User: The target is an ACT domain-containing protein from Candidatus Altarchaeales.

Target sequence: MKIFLKDTPGSLIRVIEPISANNANILSIVHSHKFKENDEIPVEIVFGIDDIKSVENVQNALLKEGLKISEINIEGKKYYKKRTKTIIMVGHVIDKDIRGTIDRINEGGLVYDLNVIMKSPDSVSACMLKIEYDEVQEGQINETLNEICKEKDFLLISGLN

Starting binder sequence: PSIEEYIELYSEELEMHFRAMREFGSYEMFELVVPSGTWRLQLTDDAESLVVWFRENGETGEEDYRQGLFRPPLN

Computed backbone of the complex, before any changes:
Amino acid sequence: MKIFLKDTPGSLIRVIEPISANNANILSIVHSHKFKENDEIPVEIVFGIDDIKSVENVQNALLKEGLKISEINIEGKKYYKKRTKTIIMVGHVIDKDIRGTIDRINEGGLVYDLNVIMKSPDSVSACMLKIEYDEVQEGQINETLNEICKEKDFLLISGLN
Amino acid sequence: PSIEEYIELYSEELEMHFRAMREFGSYEMFELVVPSGTWRLQLTDDAESLVVWFRENGETGEEDYRQGLFRPPLN
């Protein structure tokens, strides 16, 4: 985790207390005095934590203290704001390998809800998907959806929120 | 072209999406991209029609969306 602190007495304690209060073990703290900017010093904190929900609790606790968090890495992965999107596809969505469609979407996000309407095996069907993804992957998700719909001849509408 | 002319031009696509949105019961606003521009679609509260907005290609502002109503054909 990387944050920027003011170079004042007690600033570091304001970071350590919320982390410890959320059952996180602080493993190291790197205080980079050489890179001071606008009276703020970058601080890198490595801590051990039991699950991903506890990371959110630490993050929320630090935000409540008014601290700026520039980056959080867990096992070499960066965490970004999550977004959700509702998608409706119309066409032969079942006949043209619905599992393969879901697997391709899941390469960049998570399909967490699927609803299908099929009136007959040989007729046009519809499916509604709900997808969770990192904000930075929205472009890739949209590109994947457009590619699938072009390849499989589906009509696509995408939720705006 | 007027919004009504675009509604007629894309009536088949609008009807298919209207029926899907109604059957799923989704009152979210959706975006439909077509060769002439971009639609925004939303079911009316009674689920009998779509409120639609259309913005032509090359237009980029929210104020460039023109509002209309799509009523599915009667049987």
């Amino acid at each position: 985790m990387k944050i920027f602190l003011k170079d004042t007495p007690g600033s570091l304690i304001r970071v350590i207390e919320p982390i410890s209060a959320n059952n996180a073990n602080i493993l190291s703290i790197v205080h980079s005095h050489k890179f001071k900017e606008n009276d703020e010093i970058p601080v890198e904190i490595v801590f051990g934590i039991d699950d991903i929900k506890s990371v959110e609790n630490v993050q929320n606790a630090l935000l409540k203290e008014g601290l700026k968090i520039s980056e959080i890495n867990i096992e070499g992965k960066k965490y970004y704001k999550k977004r959700t999107k509702t998608i409706i596809m119309v066409g032969h969505v079942i006949d043209k390998d619905i599992r393969g469609t879901i697997d391709r979407i899941n390469e960049g996000g998570l399909v967490y809800d699927l609803n299908v309407i099929m009136k007959s095996p040989d007729s046009v069907s519809a499916c509604m998907l709900k997808i969770e993804y990192d904000e930075v992957q929205e472009g890739q998700i949209n590109e994947t959806l457009n590619e699938i719909c072009k390849e499989k001849d589906f009509l696509l509408i995408s939720g705006l929120n | 072209p007027s919004i009504e002319e675009y509604i007629e031009l894309y009536s088949e696509e609008l009807e298919m999406h209207f029926r899907a949105m109604r059957e799923f019961g989704s009152y979210e606003m959706f975006e439909l991209v077509v060769p002439s521009g971009t639609w925004r679609l939303q079911l009316t509260d009674d689920a009998e029609s779509l409120v639609v907005w259309f913005r032509e290609n090359g237009e980029t502002g929210e104020e460039d969306y023109r509002q209309g109503l799509f009523r599915p054909p009667l049987n």

Every structure, gain, loss and neutral effect described here is a computational estimate rather than a measurement.

What does the binder replacement E28T do?

Model: Predicted binding is weaker than for the starting design. Binder E28 sits in a loop, where it hydrogen-bonds to and rests against target T86. Threonine may be too short to do the same, but the variant has no reliable pose to confirm this.

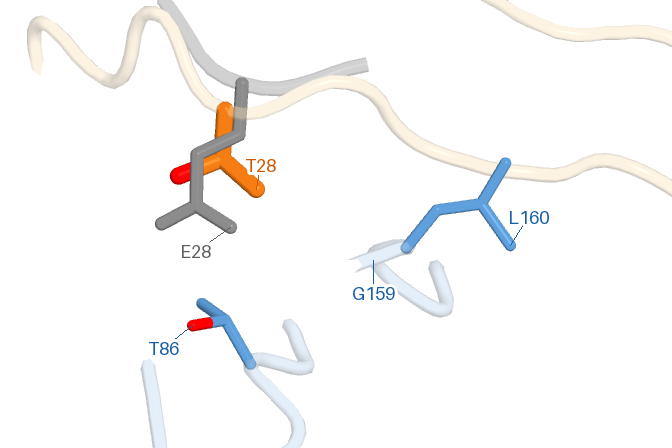
E28T near target T86, G159 and L160, with the old side chain gray, the new one orange and target residues blue. These views use one predicted model apiece and draw its polar contacts as dashes; the text counts only contacts that most of the models share.

User: What about L32I on the starting design?

Model: Predicted affinity is far lower. L32, in the binder's first strand, lies against target I157. Isoleucine is also hydrophobic but branches closer to the backbone, which may fit poorly here. Its own contacts are uncertain.

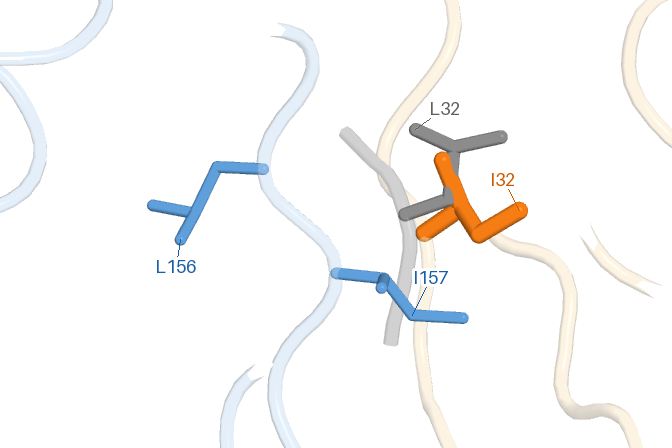
L32I beside target L156 and I157.

User: And E31N with L41G?

Model: The pair is predicted to weaken binding greatly. Binder E31, in the first strand, makes a backbone hydrogen bond to target S158 and touches target L160, while L41 in the second strand only grazes target I157. The variant cannot be placed confidently. Glycine could destabilize the strands, but the two effects are inseparable.

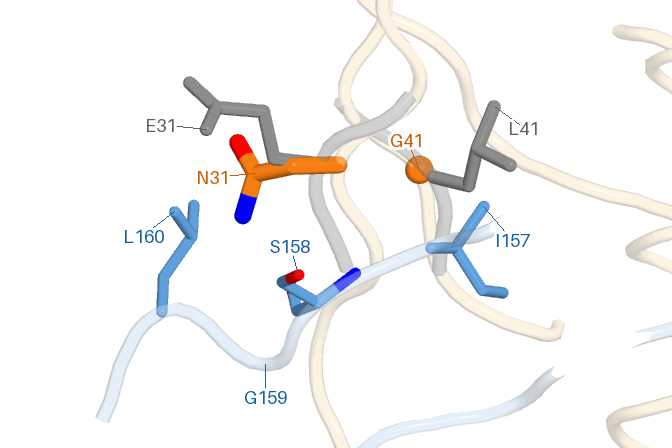
E31N and L41G, overlaid on the earlier pose, with target I157, S158, G159 and L160.

User: How do E23Y and E31M fare together?

Model: This design is far inferior by the score. E23, on the binder's first helix, contacts target I117 and forms a salt bridge with target K119, which tyrosine cannot make. Methionine could in principle keep E31's backbone bond, but no dependable pose shows what survives or which replacement matters.

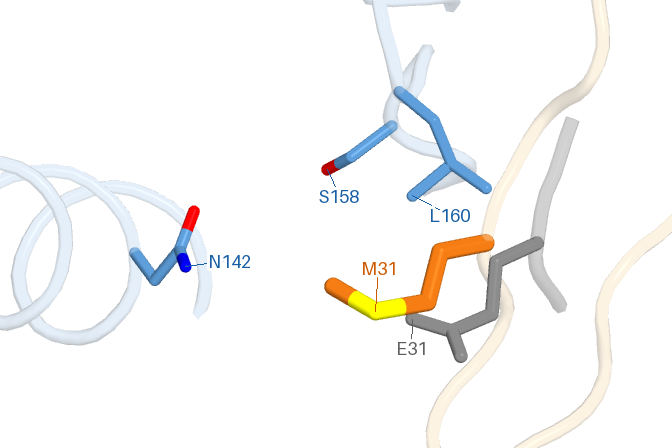
E31M with target N142, S158 and L160.

User: What happens with E28R and F30I?

Model: Predicted binding is much weaker. F30, in the binder's first strand, nestles among target T86, I88, I157, S158 and G159. Isoleucine may fill that space less well, and arginine reverses the charge beside target T86. Either could contribute, and the new pose is unresolved.

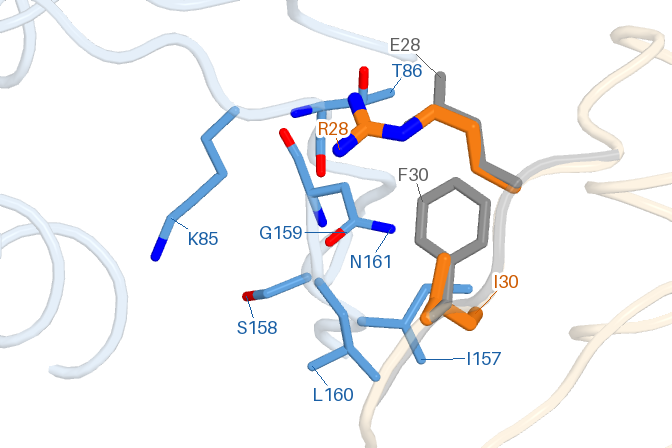
F30I and E28R, overlaid on the earlier pose, near target K85, T86 and I157 through N161.

User: What does M29P do?

Model: Predicted affinity is about the same, so the starting design remains the best design so far. Like methionine, proline in this binder loop touches target L160 and keeps a backbone hydrogen bond with it. Proline has no amide hydrogen, so the bond presumably uses its carbonyl oxygen.

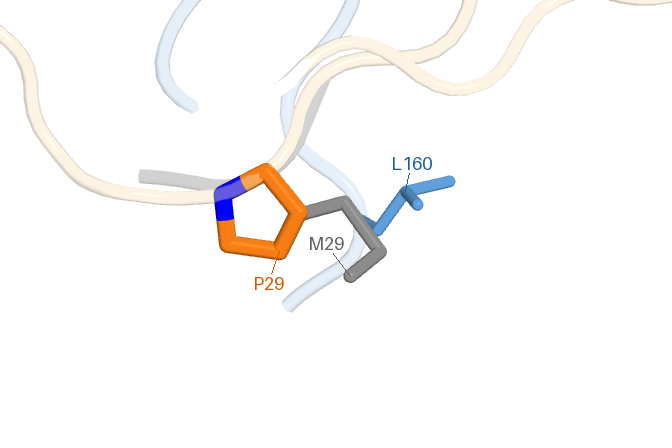
M29P next to target L160.

User: How about E28I plus L32A?

Model: Together they give much lower predicted affinity. Isoleucine's side chain cannot hydrogen-bond to target T86, and alanine offers less surface to target I157. Both losses are plausible causes, though the variant has no trustworthy pose.

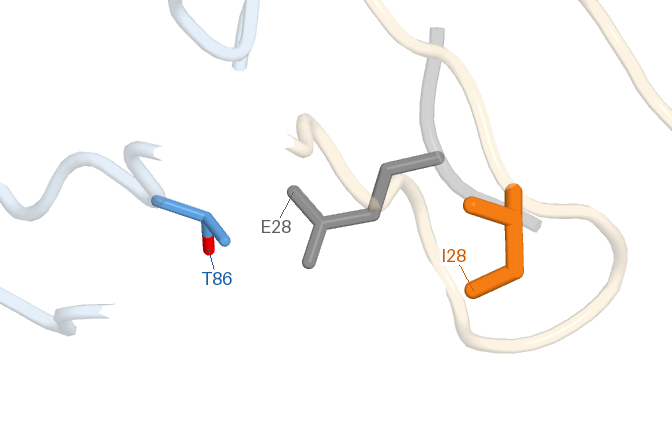
E28I, overlaid on the earlier pose, with target T86.

User: And A20V with E28A?

Model: By the score, this design is far inferior. A20, on the binder's first helix, lightly brushes target I88, V90 and A126. Valine might crowd that space, while alanine at 28 removes the group that bonds to target T86. The binder's placement is uncertain, and neither replacement is isolated.

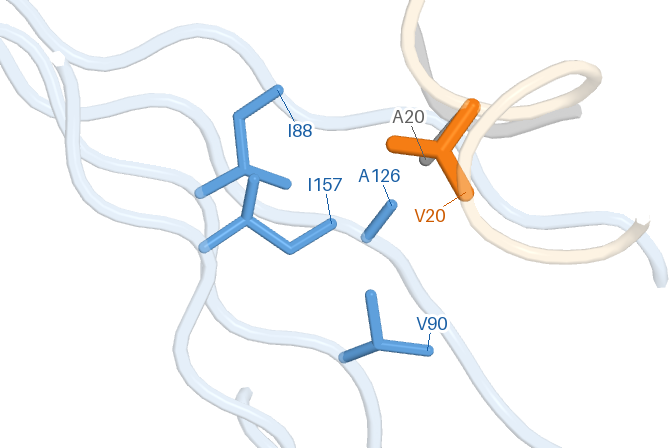
A20V among target I88, V90, A126 and I157.

User: What comes of S49G?

Model: Predicted binding is stronger, making this the best design so far, and S49G is carried forward. This binder loop position has no stable target contact before or after, while binder M21 and L32 lose their contacts with target I157. The contacts do not explain the gain, though glycine may let the loop turn more easily.

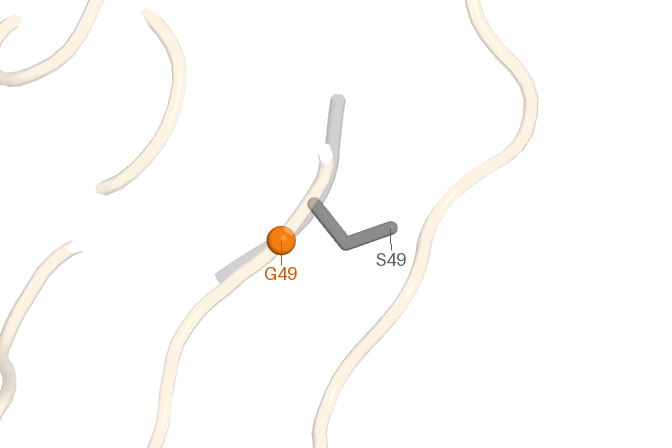
S49G, with no target residue close enough to draw.

User: On that background, what do E23D and F30M do?

Model: They are predicted to weaken binding sharply. Aspartate shortens the side chain that reaches target I117, and methionine removes the ring lying among target T86, I88 and I157. With no reliable pose, this design alone cannot apportion the loss.

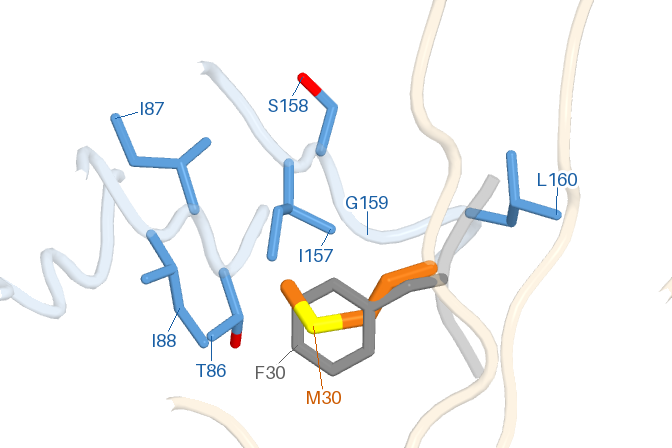
F30M with target T86 through I88 and I157 through L160.

User: What about M29V?

Model: Predicted affinity is far lower. Binder M29 touches target L160 and bonds to its backbone, whereas valine's contacts cannot be established. Since proline was tolerated, methionine's length seems dispensable. Valine may instead favor a loop shape that suits the backbone bond poorly.

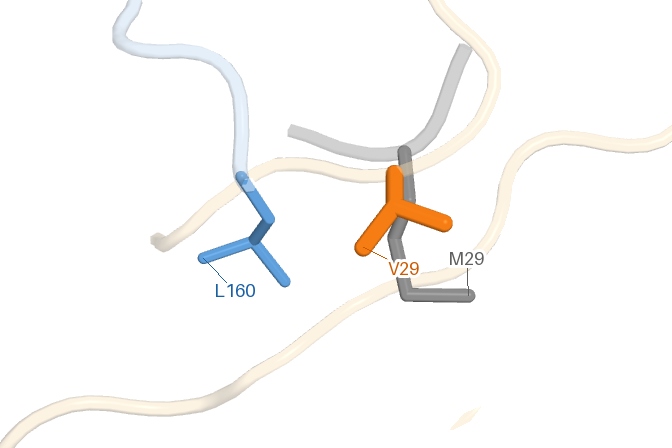
M29V, overlaid on the earlier pose, beside target L160.

User: How does L32Y compare?

Model: It is roughly level by the score and is not kept. Tyrosine reaches target I157, which L32 does not steadily touch in the S49G design, and binder M21 regains its contact there too. Given the L32I result, this position may tolerate bulk better than branching near the backbone.

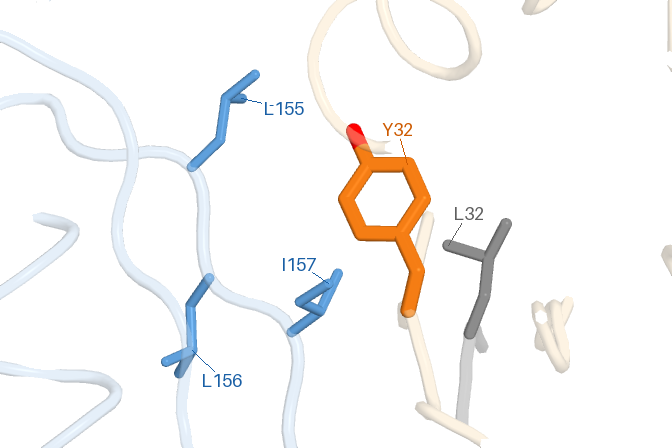
L32Y alongside target L155, L156 and I157.

User: What is the effect of F24E?

Model: Predicted binding is weaker. F24, on the binder's first helix, sits against target I88, N115, I117, A126, C127 and M128. With glutamate the binder adopts another pose, in which E24 forms a salt bridge with target K130. A charge probably suits the original, largely hydrophobic patch poorly.

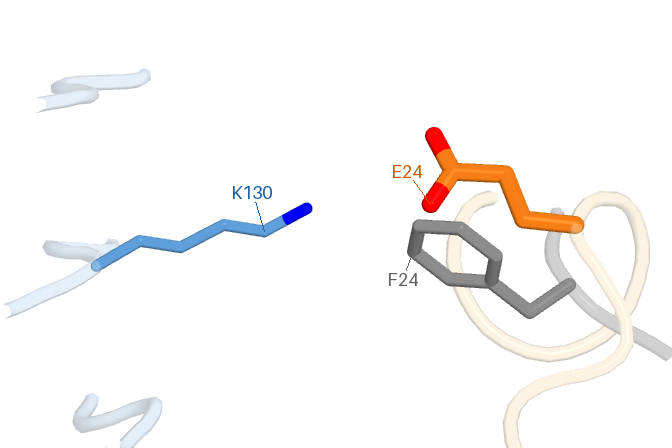
F24E and target K130, with the two binders superimposed.

User: And F30W with L74P?

Model: This design has much lower predicted affinity. Tryptophan may be too large for F30's space around target I88 and I157. Binder L74 lies in a loop without lasting target contact, but proline could alter its backbone. No convincing pose emerges, and the cause stays open.

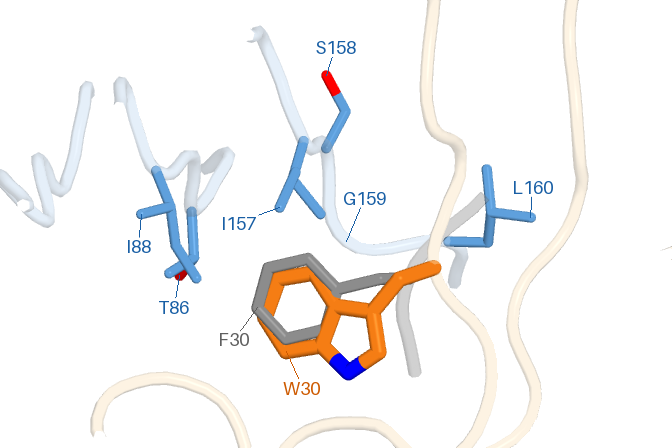
F30W among target T86, I88 and I157 through L160.

User: What does F24A do?

Model: It is predicted to weaken binding greatly. The ring's contacts around target I88, I117 and M128 disappear, the pose changes, and alanine merely skims target K130. Together with F24E, this suggests that the ring anchors the binder's helix.

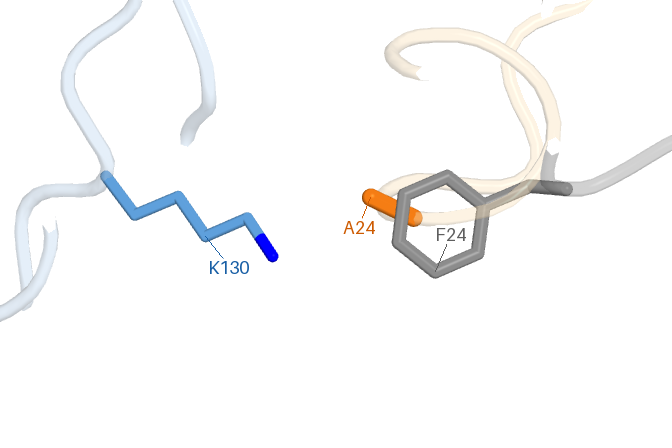
F24A and target K130, with the two binders superimposed.

User: What about E23D by itself?

Model: Predicted binding is far weaker, even without F30M. Binder E23 leans on target I117, whereas D23 has no consistent target contact and the binder sits differently. The charge is unchanged, so side-chain reach or aspartate's poorer fit in helices may be responsible.

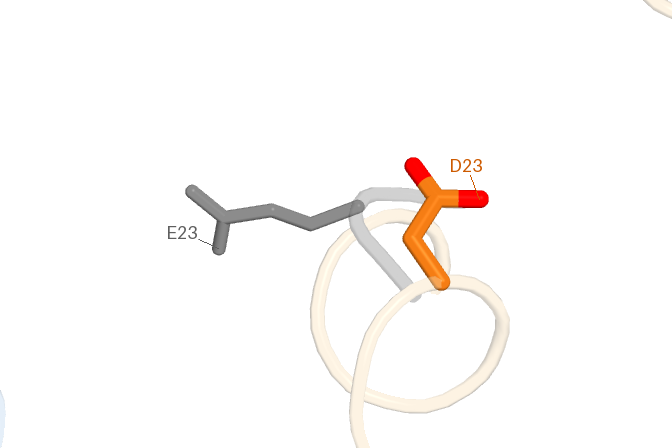
E23D with the two binders superimposed and no target residue near enough to draw.

User: How do H17L and R40H fare?

Model: Predicted affinity is far higher, and both join S49G in the best design so far. On the binder's first helix, H17 touches target I157, while L17 reaches target L155 as well. In the second strand, H40 keeps R40's contact with target L160. Binder E13 also gains contact with target L155, and binder M21 and L32 return to target I157. Leucine plausibly suits this hydrophobic surface better than histidine, but neither replacement can be credited alone.

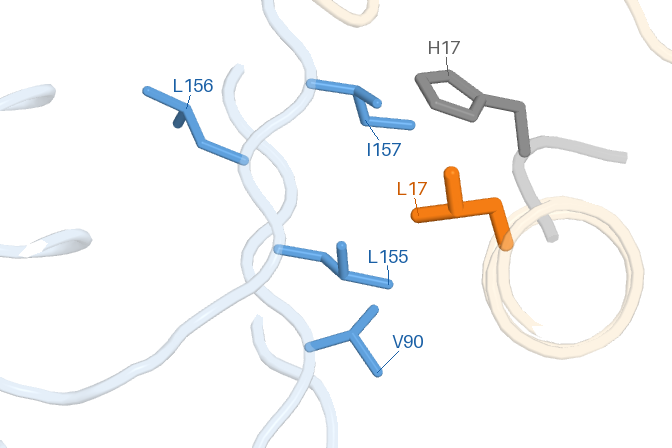
H17L near target V90, L155, L156 and I157.

User: From there, what does F24W do?

Model: The design is far inferior by the score. Tryptophan touches the same target residues as phenylalanine, but the packing shifts elsewhere. Binder L17, M21 and E28 no longer rest against target L155, I157 and T86, respectively, although binder L32 gains target L155. The larger ring may nudge the rest of the interface out of place.

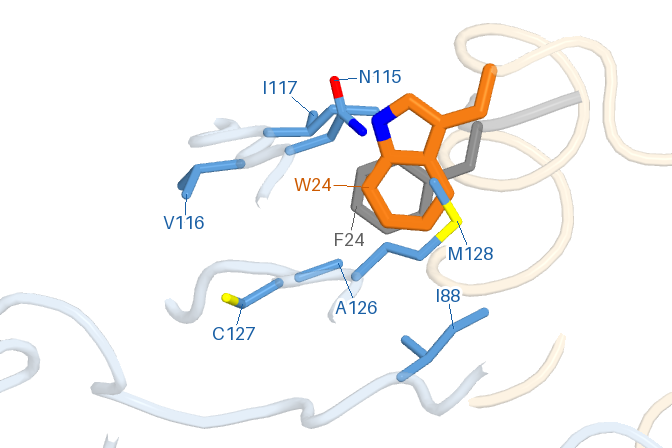
F24W with target I88, N115 through I117 and A126 through M128.

User: And E12D?

Model: Predicted binding is essentially unchanged, and E12 stays. Neither residue at this position on the binder's first helix holds a steady target contact, which may explain why shortening it matters little.

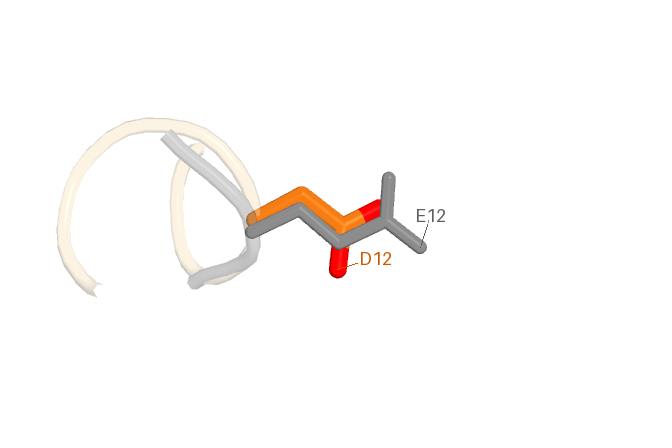
E12D, with no target residue within drawing range.

User: Which design is best overall, and what does this target want from a binder?

Model: The best design carries H17L, R40H and S49G, and its predicted binding is far stronger than that of the starting design.

Final sequence: PSIEEYIELYSEELEMLFRAMREFGSYEMFELVVPSGTWHLQLTDDAEGLVVWFRENGETGEEDYRQGLFRPPLN

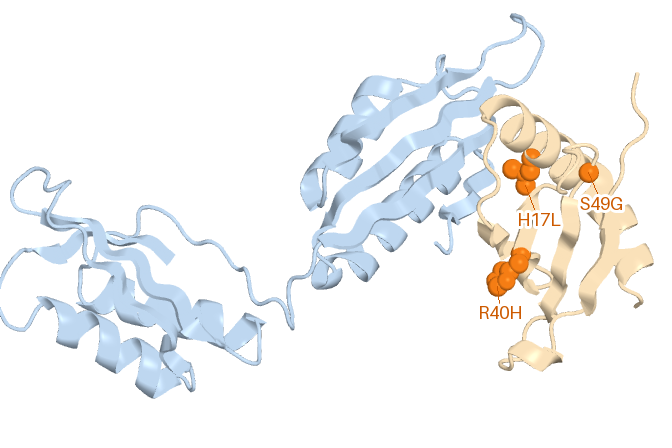
The whole final complex, with the target pale blue, the binder pale orange and the side chains from H17L, R40H and S49G as orange spheres.

The predictions favor a binder that covers the target's hydrophobic strand surface using a helix and a strand. Binder F24 meets the patch around target I88, I117 and M128, and phenylalanine there outperforms alanine, glutamate and tryptophan. Binder F30 lies among target T86, I88 and I157 and seems worth keeping, although it is only ever replaced alongside another residue. Nonpolar binder M16, L17, M21 and L32 extend the cover over target V90, L155 and I157. The benefit of L17 is seen only together with H40, and G49 helps without steadily touching the target.

Around this core, the predictions favor glutamate at binder 23, against target I117, and at binder 28, hydrogen-bonded to target T86. The best design also keeps backbone hydrogen bonds from binder M29 to target L160 and from binder E31 to target S158. Proline at 29 and tyrosine at 32 are tolerated without gain. The predictions argue against resizing or charging F24, shortening E23, or introducing the side chains tried at 28, 29 and 32 that branch next to the backbone: threonine, valine and isoleucine, respectively.